# Fitting a nanobody to a DUF3775 protein

The target is a DUF3775 domain-containing protein from Pseudoalteromonas. The site is a helical surface that combines acidic, aromatic and aliphatic side chains.

Target sequence: MNKQQALAEFVTFGPHKAQALNILLSDNSAVSLAISKAMLSVVLAKYLSGEIDEDELENWAGFVELRDEVDCTLIEDYLYALNNPELMGGINLDSIGNMLKLIKG

Starting nanobody (VHH): DVQLVESGGGLVQPGGSLRLSCAASGRIFDARRMGWFRQAPGKEREFVVAIGDGIVFGDAVSLEGRFTISRDNAKNTVYLQINSLRPEDTAVYYCASLPRGRRLRVTIPEDYSYWGQGTLVTVSS

Here is the predicted structure of the unmutated complex.
């Protein structure tokens, strides 16, 4: 996989995320990834299924918000809610389920 | 530029309801977050609720779910439904527009670019 595919794999908790991380660490070239609503849906679905827990989702939201190589413009409102969960009633199955419904809309 | 005009305020009894409207004119409305703030006499302006790309931001627990925001992009209008009104809800209610960006803070009045002139809600027996 190329570096952009590796970044996408890593930030979506993909099955090859360890390989993706190795590529990201070994390749110094610039990369940029826009996080789509579809990619966000994958992450939220992994939370709803239990593949990732609340702490992992919170850490993900903080990570992608701060990285210059990650463009969050397409999902900024959802990301803001994830980083300020009290404004949506916390991170739980109900709030994340509702968020996924809005994305699929 | 965006111009915002609030309407729907008035005098109501405790337990009553009001629906406030915020009509936007000018620029593309659907690209902005819209928020409602209120200012009671002698108090600082406080955040009530905001709406972005379908996401509602607010202190619904502390306001006991009495405030409901909705958005009609076809009419360039944001609504605030206020139910079970109490005397402490008496305030001038302001609609405001927040531009997009990664580090925008929806509860901070200073981050909002455009403001309406307000509509007065008075709750008294």
């Amino acid at each position: 996989m190329n570096k952009q595919q590796a970044l996408a794999e890593f930030v979506t908790f993909g099955p090859h995320k360890a390989q993706a991380l190795n590529i990201l660490l070994s390749d110094n070239s610039a990369v940029s990834l826009a996080i789509s609503k579809a990619m966000l849906s994958v992450v939220l679905a992994k939370y709803l299924s239990g593949e990732i827990d609340e702490d992992e989702l919170e850490n993900w939201a903080g990570f992608v918000e701060l990285r210059d190589e990650v463009d969050c413009t397409l999902i900024e409102d959802y990301l803001y809610a994830l980083n300020n969960p009290e404004l949506m009633g916390g991170i739980n199955l109900d709030s994340i389920g509702n968020m996924l419904k809005l994305i699929k809309g | 530029d965006v111009q915002l005009v609030e309407s729907g305020g008035g005098l109501v009894q405790p337990g009553g309801s009001l629906r406030l409207s915020c009509a936007a004119s000018g620029r593309i409305f659907d690209a902005r977050r819209m928020g409602w703030f209120r200012q009671a006499p002698g108090k600082e302006r406080e955040f009530v609720v905001a709406i972005g790309d379908g996401i509602v931001f607010g202190d619904a627990v502390s306001l006991e779910g009495r405030f409901t925001i909705s958005r009609d992009n076809a009419k360039n209008t944001v609504y605030l439904q206020i139910n079970s009104l109490r005397p402490e809800d008496t305030a001038v209610y302001y609609c405001a527009s927040l531009p997009r960006g990664r580090r925008l803070r929806v509860t901070i009045p200073e981050d909002y670019s455009y403001w309406g002139q307000g509509t007065l809600v008075t709750v008294s027996s």

On the target, the site comprises Glu76, Asp77, Tyr78, Tyr80, Ala81, Glu86, Leu87, Met88, Met99 and Leu102. Numbering runs sequentially along each chain, with no antibody scheme. Below, target residues are marked as such, and all others belong to the binder. All structures and binding effects come from computation, not experiment.

## 1. What does F57L do?

The variant is predicted to bind far more weakly, so the starting design stays. Phe57, in CDR2, rests against target Asp77, Tyr80, Ala81 and Leu87, while the leucine version cannot be placed reliably. Leucine is also hydrophobic, but may be too small to replace the broad ring.

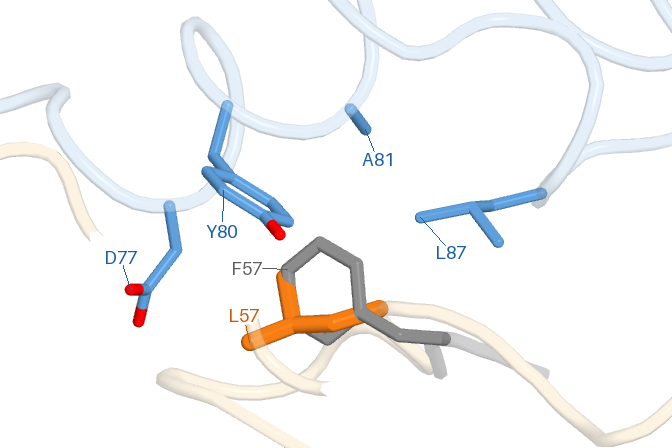
F57L beside target Asp77, Tyr80, Ala81 and Leu87, with the old side chain gray, the new one orange and target residues blue. The close-ups each come from a single predicted structure, whose polar contacts are dashed; the description keeps to bonds found in a majority of the models.

## 2. How do R33Y, G58P, R100E and G101S fare together?

They are predicted to weaken binding greatly and are dropped. Arg33 (CDR1) and Arg100 (CDR3) start out forming salt bridges with target Glu76 and Asp77, while the Gly58 and Gly101 backbones hydrogen-bond to target Leu87 and Glu76, respectively. No dependable arrangement emerges for the variant, though losing positive charge beside two acids is a plausible cost.

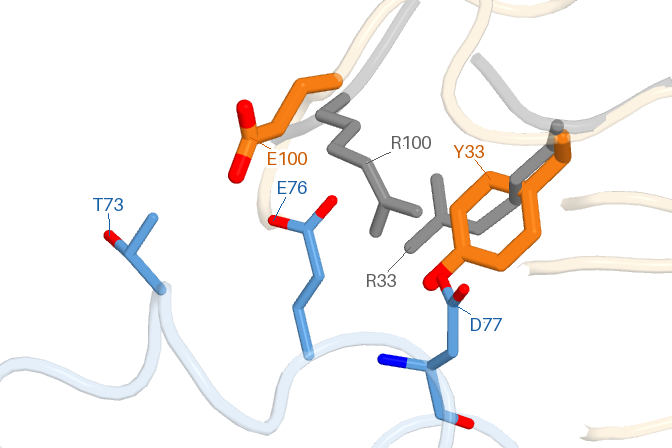
R33Y and R100E, overlaid on the earlier pose, near target Thr73, Glu76 and Asp77.

## 3. What about D53S, V56P, F57M and L104R?

This variant is expected to be a far weaker binder and is set aside. Before the changes, Asp53 and Phe57 engage the site closely, while Val56 and Leu104 only graze it. The new geometry is uncertain. Losing the ring is a suspect, given round 1, but is not isolated here.

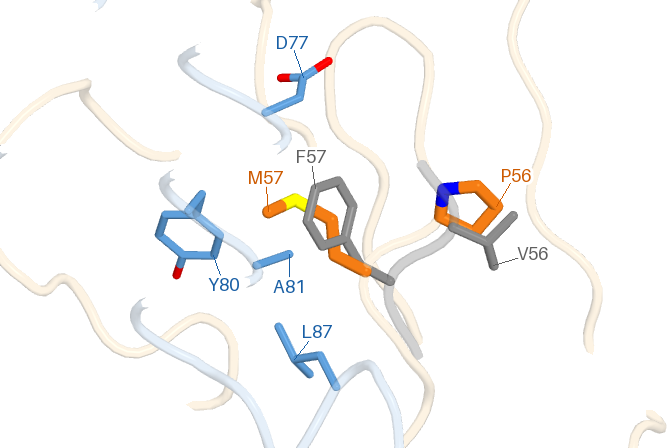
F57M and V56P with target Asp77, Tyr80, Ala81 and Leu87.

## 4. What does D53S do alone?

It is predicted to strengthen binding and is carried forward. Asp53, in CDR2, forms a salt bridge with target Lys37 but also lies against the like-charged target Asp77. Serine gives up the bridge and a backbone bond to target Tyr78, yet adds a side-chain hydrogen bond to that acid. A small hydroxyl group may suit this spot, and round 3 shows how companions can mask a useful change.

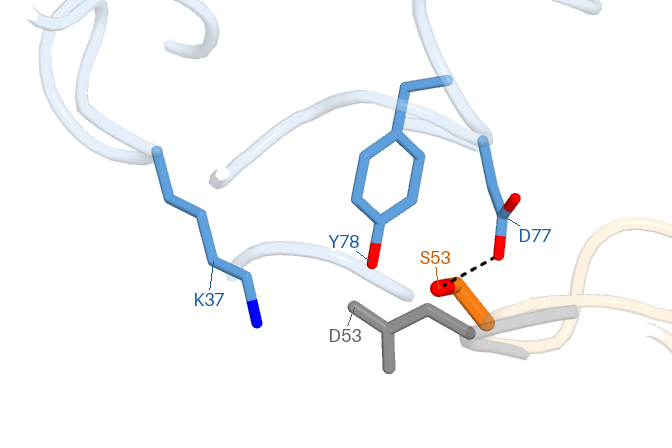
D53S among target Lys37, Asp77 and Tyr78.

## 5. What follows from D30S, V56P, F57L and L104R?

The set is predicted to be strongly deleterious and is not kept. In the best design so far, Asp30 makes no lasting contact, and Val56 and Leu104 touch only lightly. The variant has no trustworthy placement, as with F57L alone, so little can be learned about the other three changes.

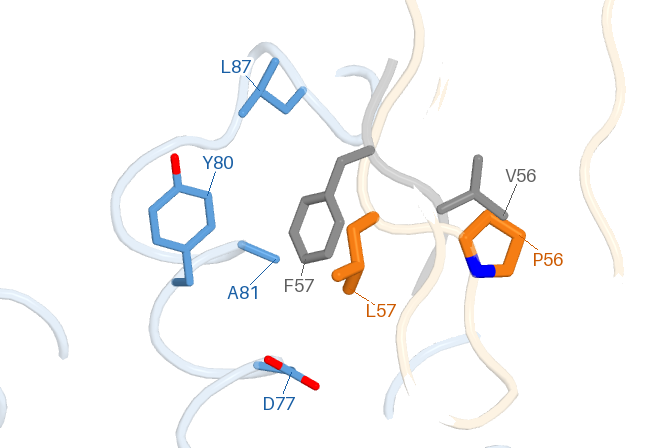
F57L and V56P, overlaid on the earlier pose, with target Asp77, Tyr80, Ala81 and Leu87.

## 6. How does the binder respond to R33Y, G54L, F57W and V106L?

It is predicted to bind much more weakly, and the changes are discarded. They replace the salt-bridging Arg33, the Phe57 ring, Gly54 near target Leu102, and Val106, which sits on target Tyr80. Lost charge or added bulk could be responsible, but the modelled complex is too uncertain to tell.

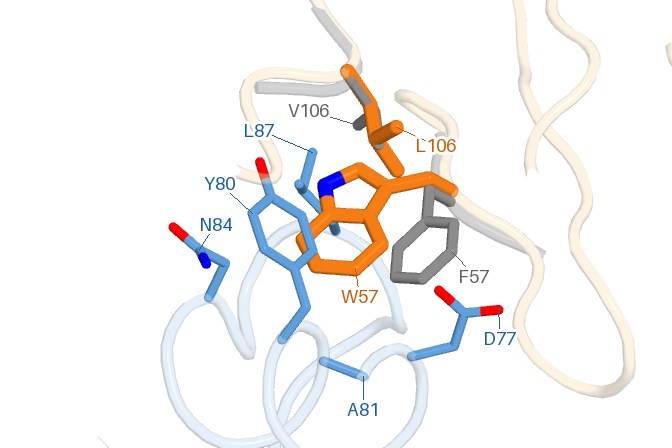
F57W and V106L, overlaid on the earlier pose, near target Tyr80, Ala81, Asn84 and Leu87.

## 7. What do G58A and L104Y bring?

The pair is predicted to be beneficial, and both are kept. Ala58 (CDR2) preserves glycine's backbone-to-backbone hydrogen bond with target Leu87. Tyr104 (CDR3), like the leucine before it, only brushes target Tyr80. These contacts do not explain the gain.

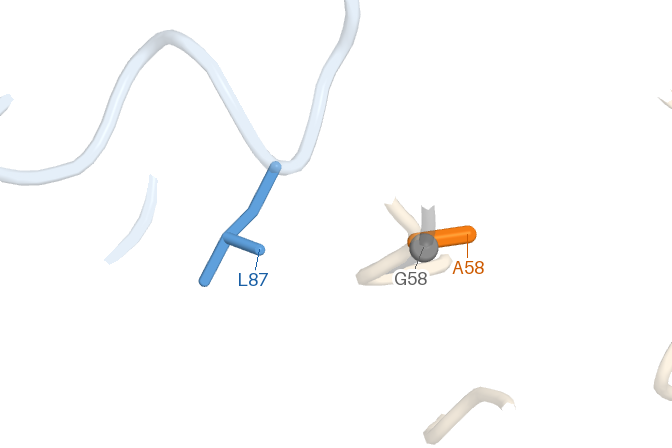
G58A next to target Leu87.

## 8. Does R102G matter?

It is predicted to be neutral, and Arg102 stays. This CDR3 arginine hydrogen-bonds to the backbone of target Glu65, whereas glycine merely skims target Glu65 and Glu76. That outlying bond appears dispensable.

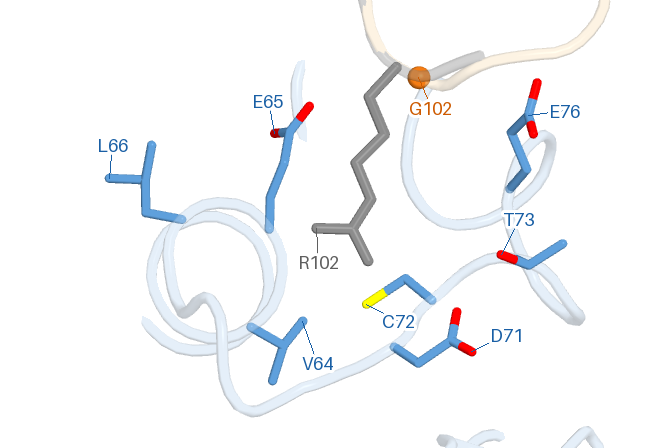
R102G near target Glu65, Asp71, Thr73 and Glu76.

## 9. What happens with F57I and R100N?

Together they are predicted to weaken binding sharply, and neither is retained. They remove both the ring lying on target Tyr80, Ala81 and Leu87 and the charge paired with target Glu76. Where the new side chains sit is unclear, but the result fits a preference for phenylalanine at 57.

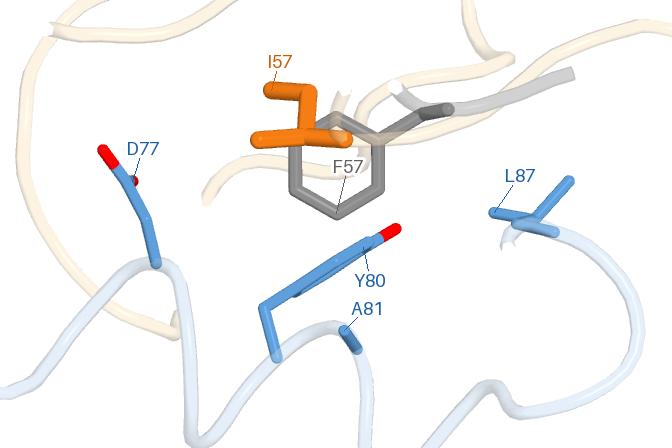
F57I, overlaid on the earlier pose, with target Asp77, Tyr80, Ala81 and Leu87.

## 10. How does S53N compare?

The variant is expected to be a weaker binder, so serine remains. Asparagine keeps the backbone hydrogen bond to target Asp77 but loses serine's side-chain bond and packing there. Nearby, Ile55 loses contact with target Met99, suggesting that the amide fits this part of CDR2 less well.

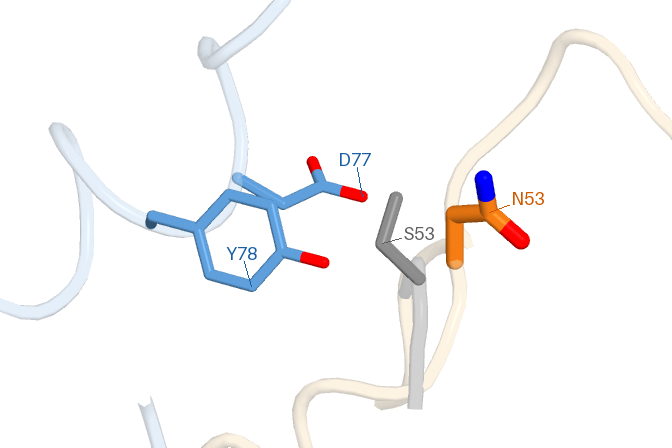
S53N beside target Asp77 and Tyr78.

## 11. What comes of R32E, A58G, L98E and Y104L?

The combination is predicted to be deleterious and is left behind. It reverses round 7 and adds two glutamates that make no stable contact. Arg33 comes away from target Tyr80, and Arg102 from target Glu65. The cause could be the reversal, extra negative charge near an acidic site, or both.

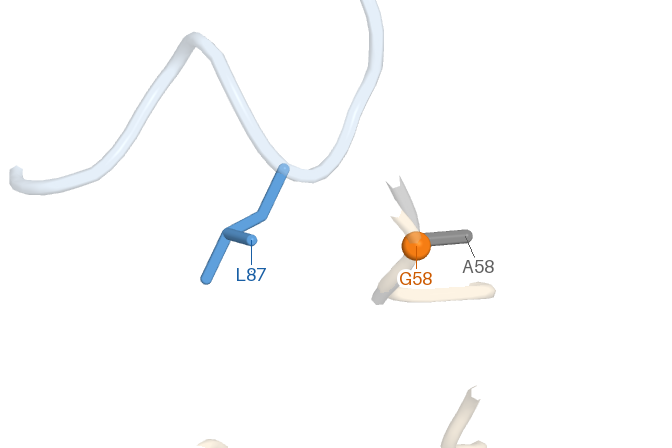
A58G next to target Leu87.

## 12. What is the effect of R33H and A58F?

This design is predicted to bind far more weakly and is dropped. His33 hardly reaches target Asp77 and loses both of arginine's salt bridges. Phe58 keeps its backbone bond and adds packing on target Met88 and Gly89, while Ile55 leaves target Met99 and Leu102. The new packing apparently cannot offset the losses.

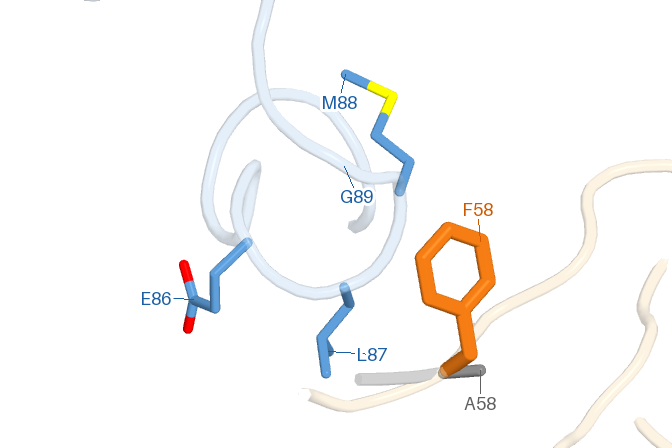
A58F with target Glu86, Leu87, Met88 and Gly89.

## 13. Where do R33E, S53T, G54N and D59P lead?

They are predicted to be strongly deleterious, and none is kept. Glu33 puts a negative charge near target Asp77, probably turning attraction into repulsion, and Thr53 lacks serine's side-chain bond to that acid. Asn54 gains hydrogen bonds to target Tyr78 and Leu102, while Pro59 stays marginal. New hydrogen bonds need not add up to a better interface.

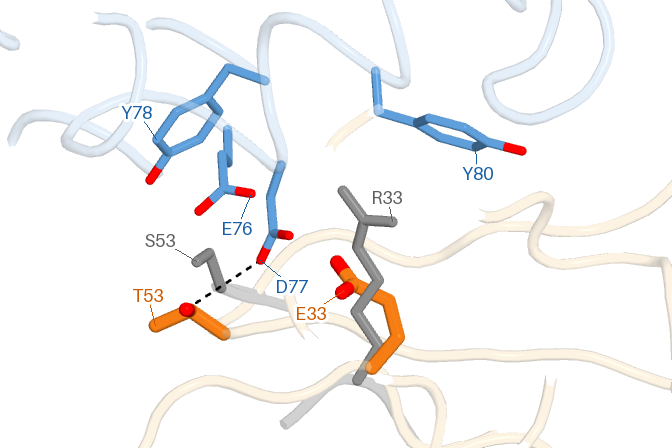
R33E and S53T facing target Glu76, Asp77, Tyr78 and Tyr80.

## 14. What does S53D do at this stage?

Binding is predicted to be about the same, and Ser53 stays. Aspartate holds only the backbone bond to target Asp77, while Ile55 gains contact with that residue and loses target Leu102. The contacts do not explain why undoing round 4 costs so little; serine's advantage may depend on the surrounding sequence.

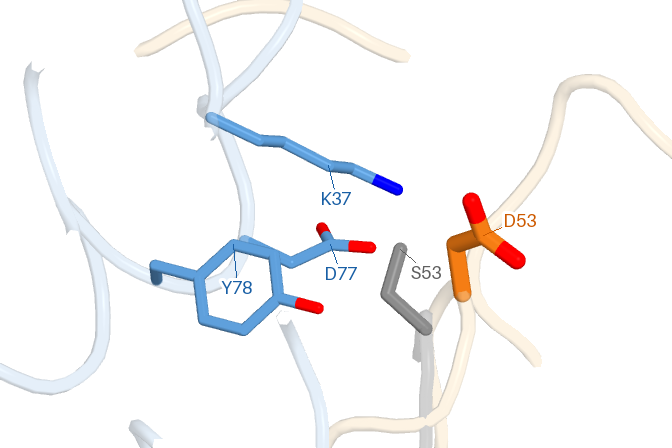
S53D among target Lys37, Asp77 and Tyr78.

## 15. How do I28T, R32Y, G52L and I108D perform?

The variant is expected to be a stronger binder, and all four changes enter the best design so far. Leu52 (CDR2) presses against target Asp77, which glycine scarcely reaches. Tyr104 now hydrogen-bonds to that acid and leans on target Tyr80, although Arg33 loses some packing and Ser53 its backbone bond. Positions 28, 32 and 108 make no steady contact before or after, so space filling by Leu52 is a plausible explanation, but it is not tested alone.

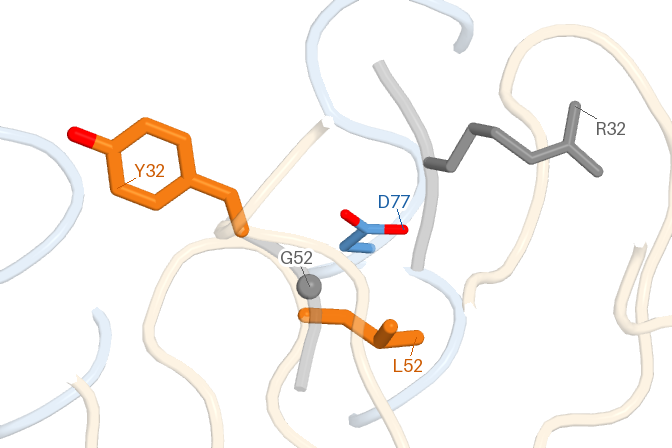
G52L and R32Y with target Asp77.

## 16. What results from F57T?

It is predicted to weaken binding greatly, so Phe57 remains. Threonine still touches target Leu87 but loses target Tyr80 and Ala81. Ile55 also parts from target Met99 and Leu102, and Arg100 loses its salt bridge. A small polar side chain seems unable to span this patch, and the ring may help position its neighbors.

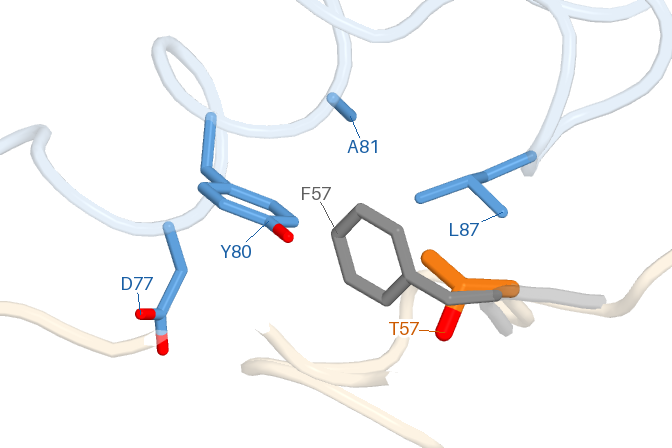
F57T beside target Asp77, Tyr80, Ala81 and Leu87.

## 17. What about R33Y with L52F?

The result is expected to be a much weaker binder and is not adopted. Tyrosine cannot reproduce the Arg33 salt bridges with target Glu76 and Asp77, and phenylalanine may crowd the space Leu52 occupies. Without a reliable model of the complex, both explanations are tentative.

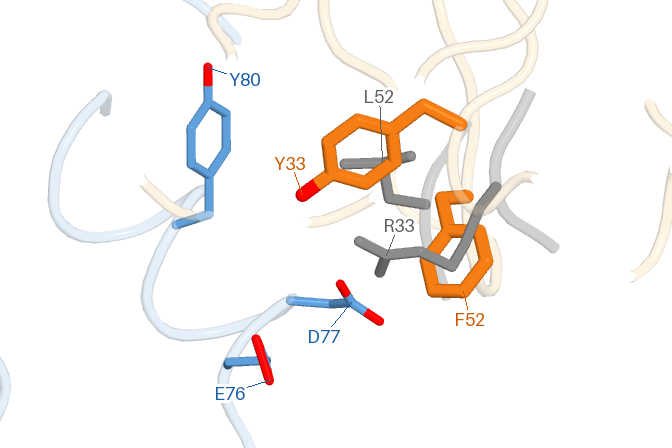
R33Y and L52F near target Glu76, Asp77 and Tyr80.

## 18. How do S53E, V56L, Y104A and T107Q affect the design?

It is predicted to bind far more weakly, and the set is discarded. Glu53 brings a like charge close to target Asp77 in place of serine's hydrogen bond. Ala104 loses tyrosine's bond to the same acid and most of its contact with target Tyr80. Leu56 and Gln107 keep their predecessors' contacts, making positions 53 and 104 the likelier causes.

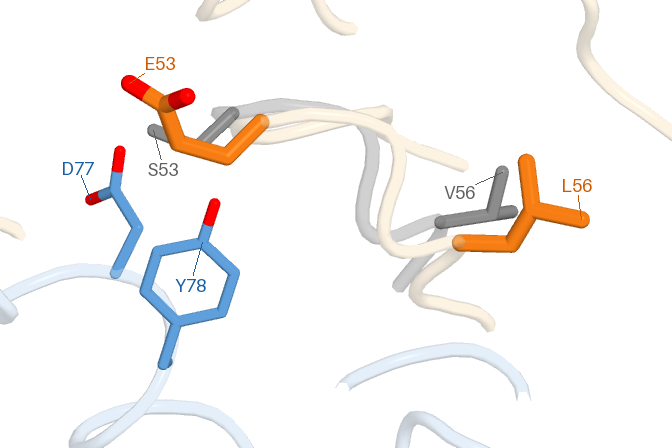
S53E and V56L with target Asp77 and Tyr78.

## 19. Does R100S make a difference?

The change is predicted to be neutral, and Arg100 is retained. Serine loses the salt bridge to target Glu76 and finds no lasting replacement. Arg33 pairs with the same glutamate, which may make a second bridge redundant.

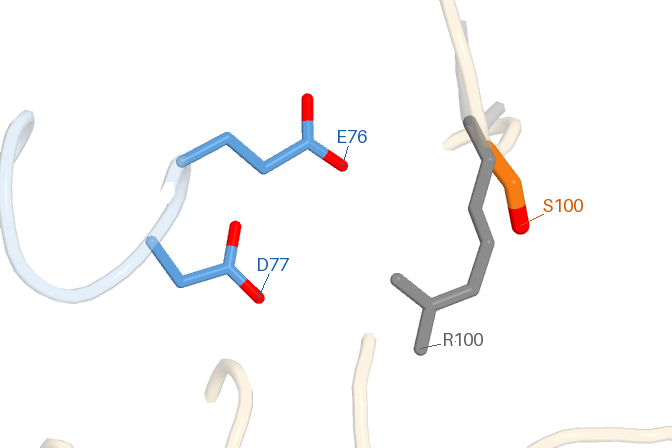
R100S near target Glu76 and Asp77.

## What this target wants from a binder

The overall best design comes from round 15 and carries I28T, R32Y, G52L, D53S, G58A, L104Y and I108D. It is predicted to bind far more tightly than the starting nanobody, with moderate confidence in the modelled interface.

Final sequence: DVQLVESGGGLVQPGGSLRLSCAASGRTFDAYRMGWFRQAPGKEREFVVAILSGIVFADAVSLEGRFTISRDNAKNTVYLQINSLRPEDTAVYYCASLPRGRRYRVTDPEDYSYWGQGTLVTVSS

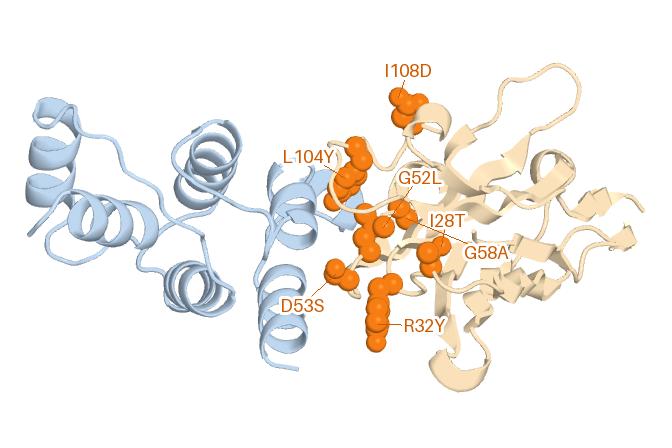
The whole final complex, with the target pale blue, the binder pale orange and side chains that differ from the start as orange spheres.

The predictions favor a hydrophobic CDR2 surface, with Phe57 across target Tyr80, Ala81 and Leu87, and Ile55 against target Tyr78, Met99 and Leu102. Leucine or threonine at 57 is enough to cause a large predicted loss. Around them, Val106 meets target Tyr80, while Thr107 and the Ala58 backbone hold target Leu87.

At target Glu76 and Asp77, the predictions favor positive charge and neutral hydrogen-bond donors. Every variant lacking Arg33 fares far worse, although that position is never changed alone. The best design surrounds target Asp77 with aliphatic Leu52 and the hydroxyls of Ser53 and Tyr104. Arg100 and Arg102 each appear replaceable.

The predictions argue against giving up Phe57 or Arg33, and against asparagine at 53. Glutamate at 33 or 53 also looks risky, though it appears only alongside other changes, and the shorter aspartate is tolerated at 53 in one setting.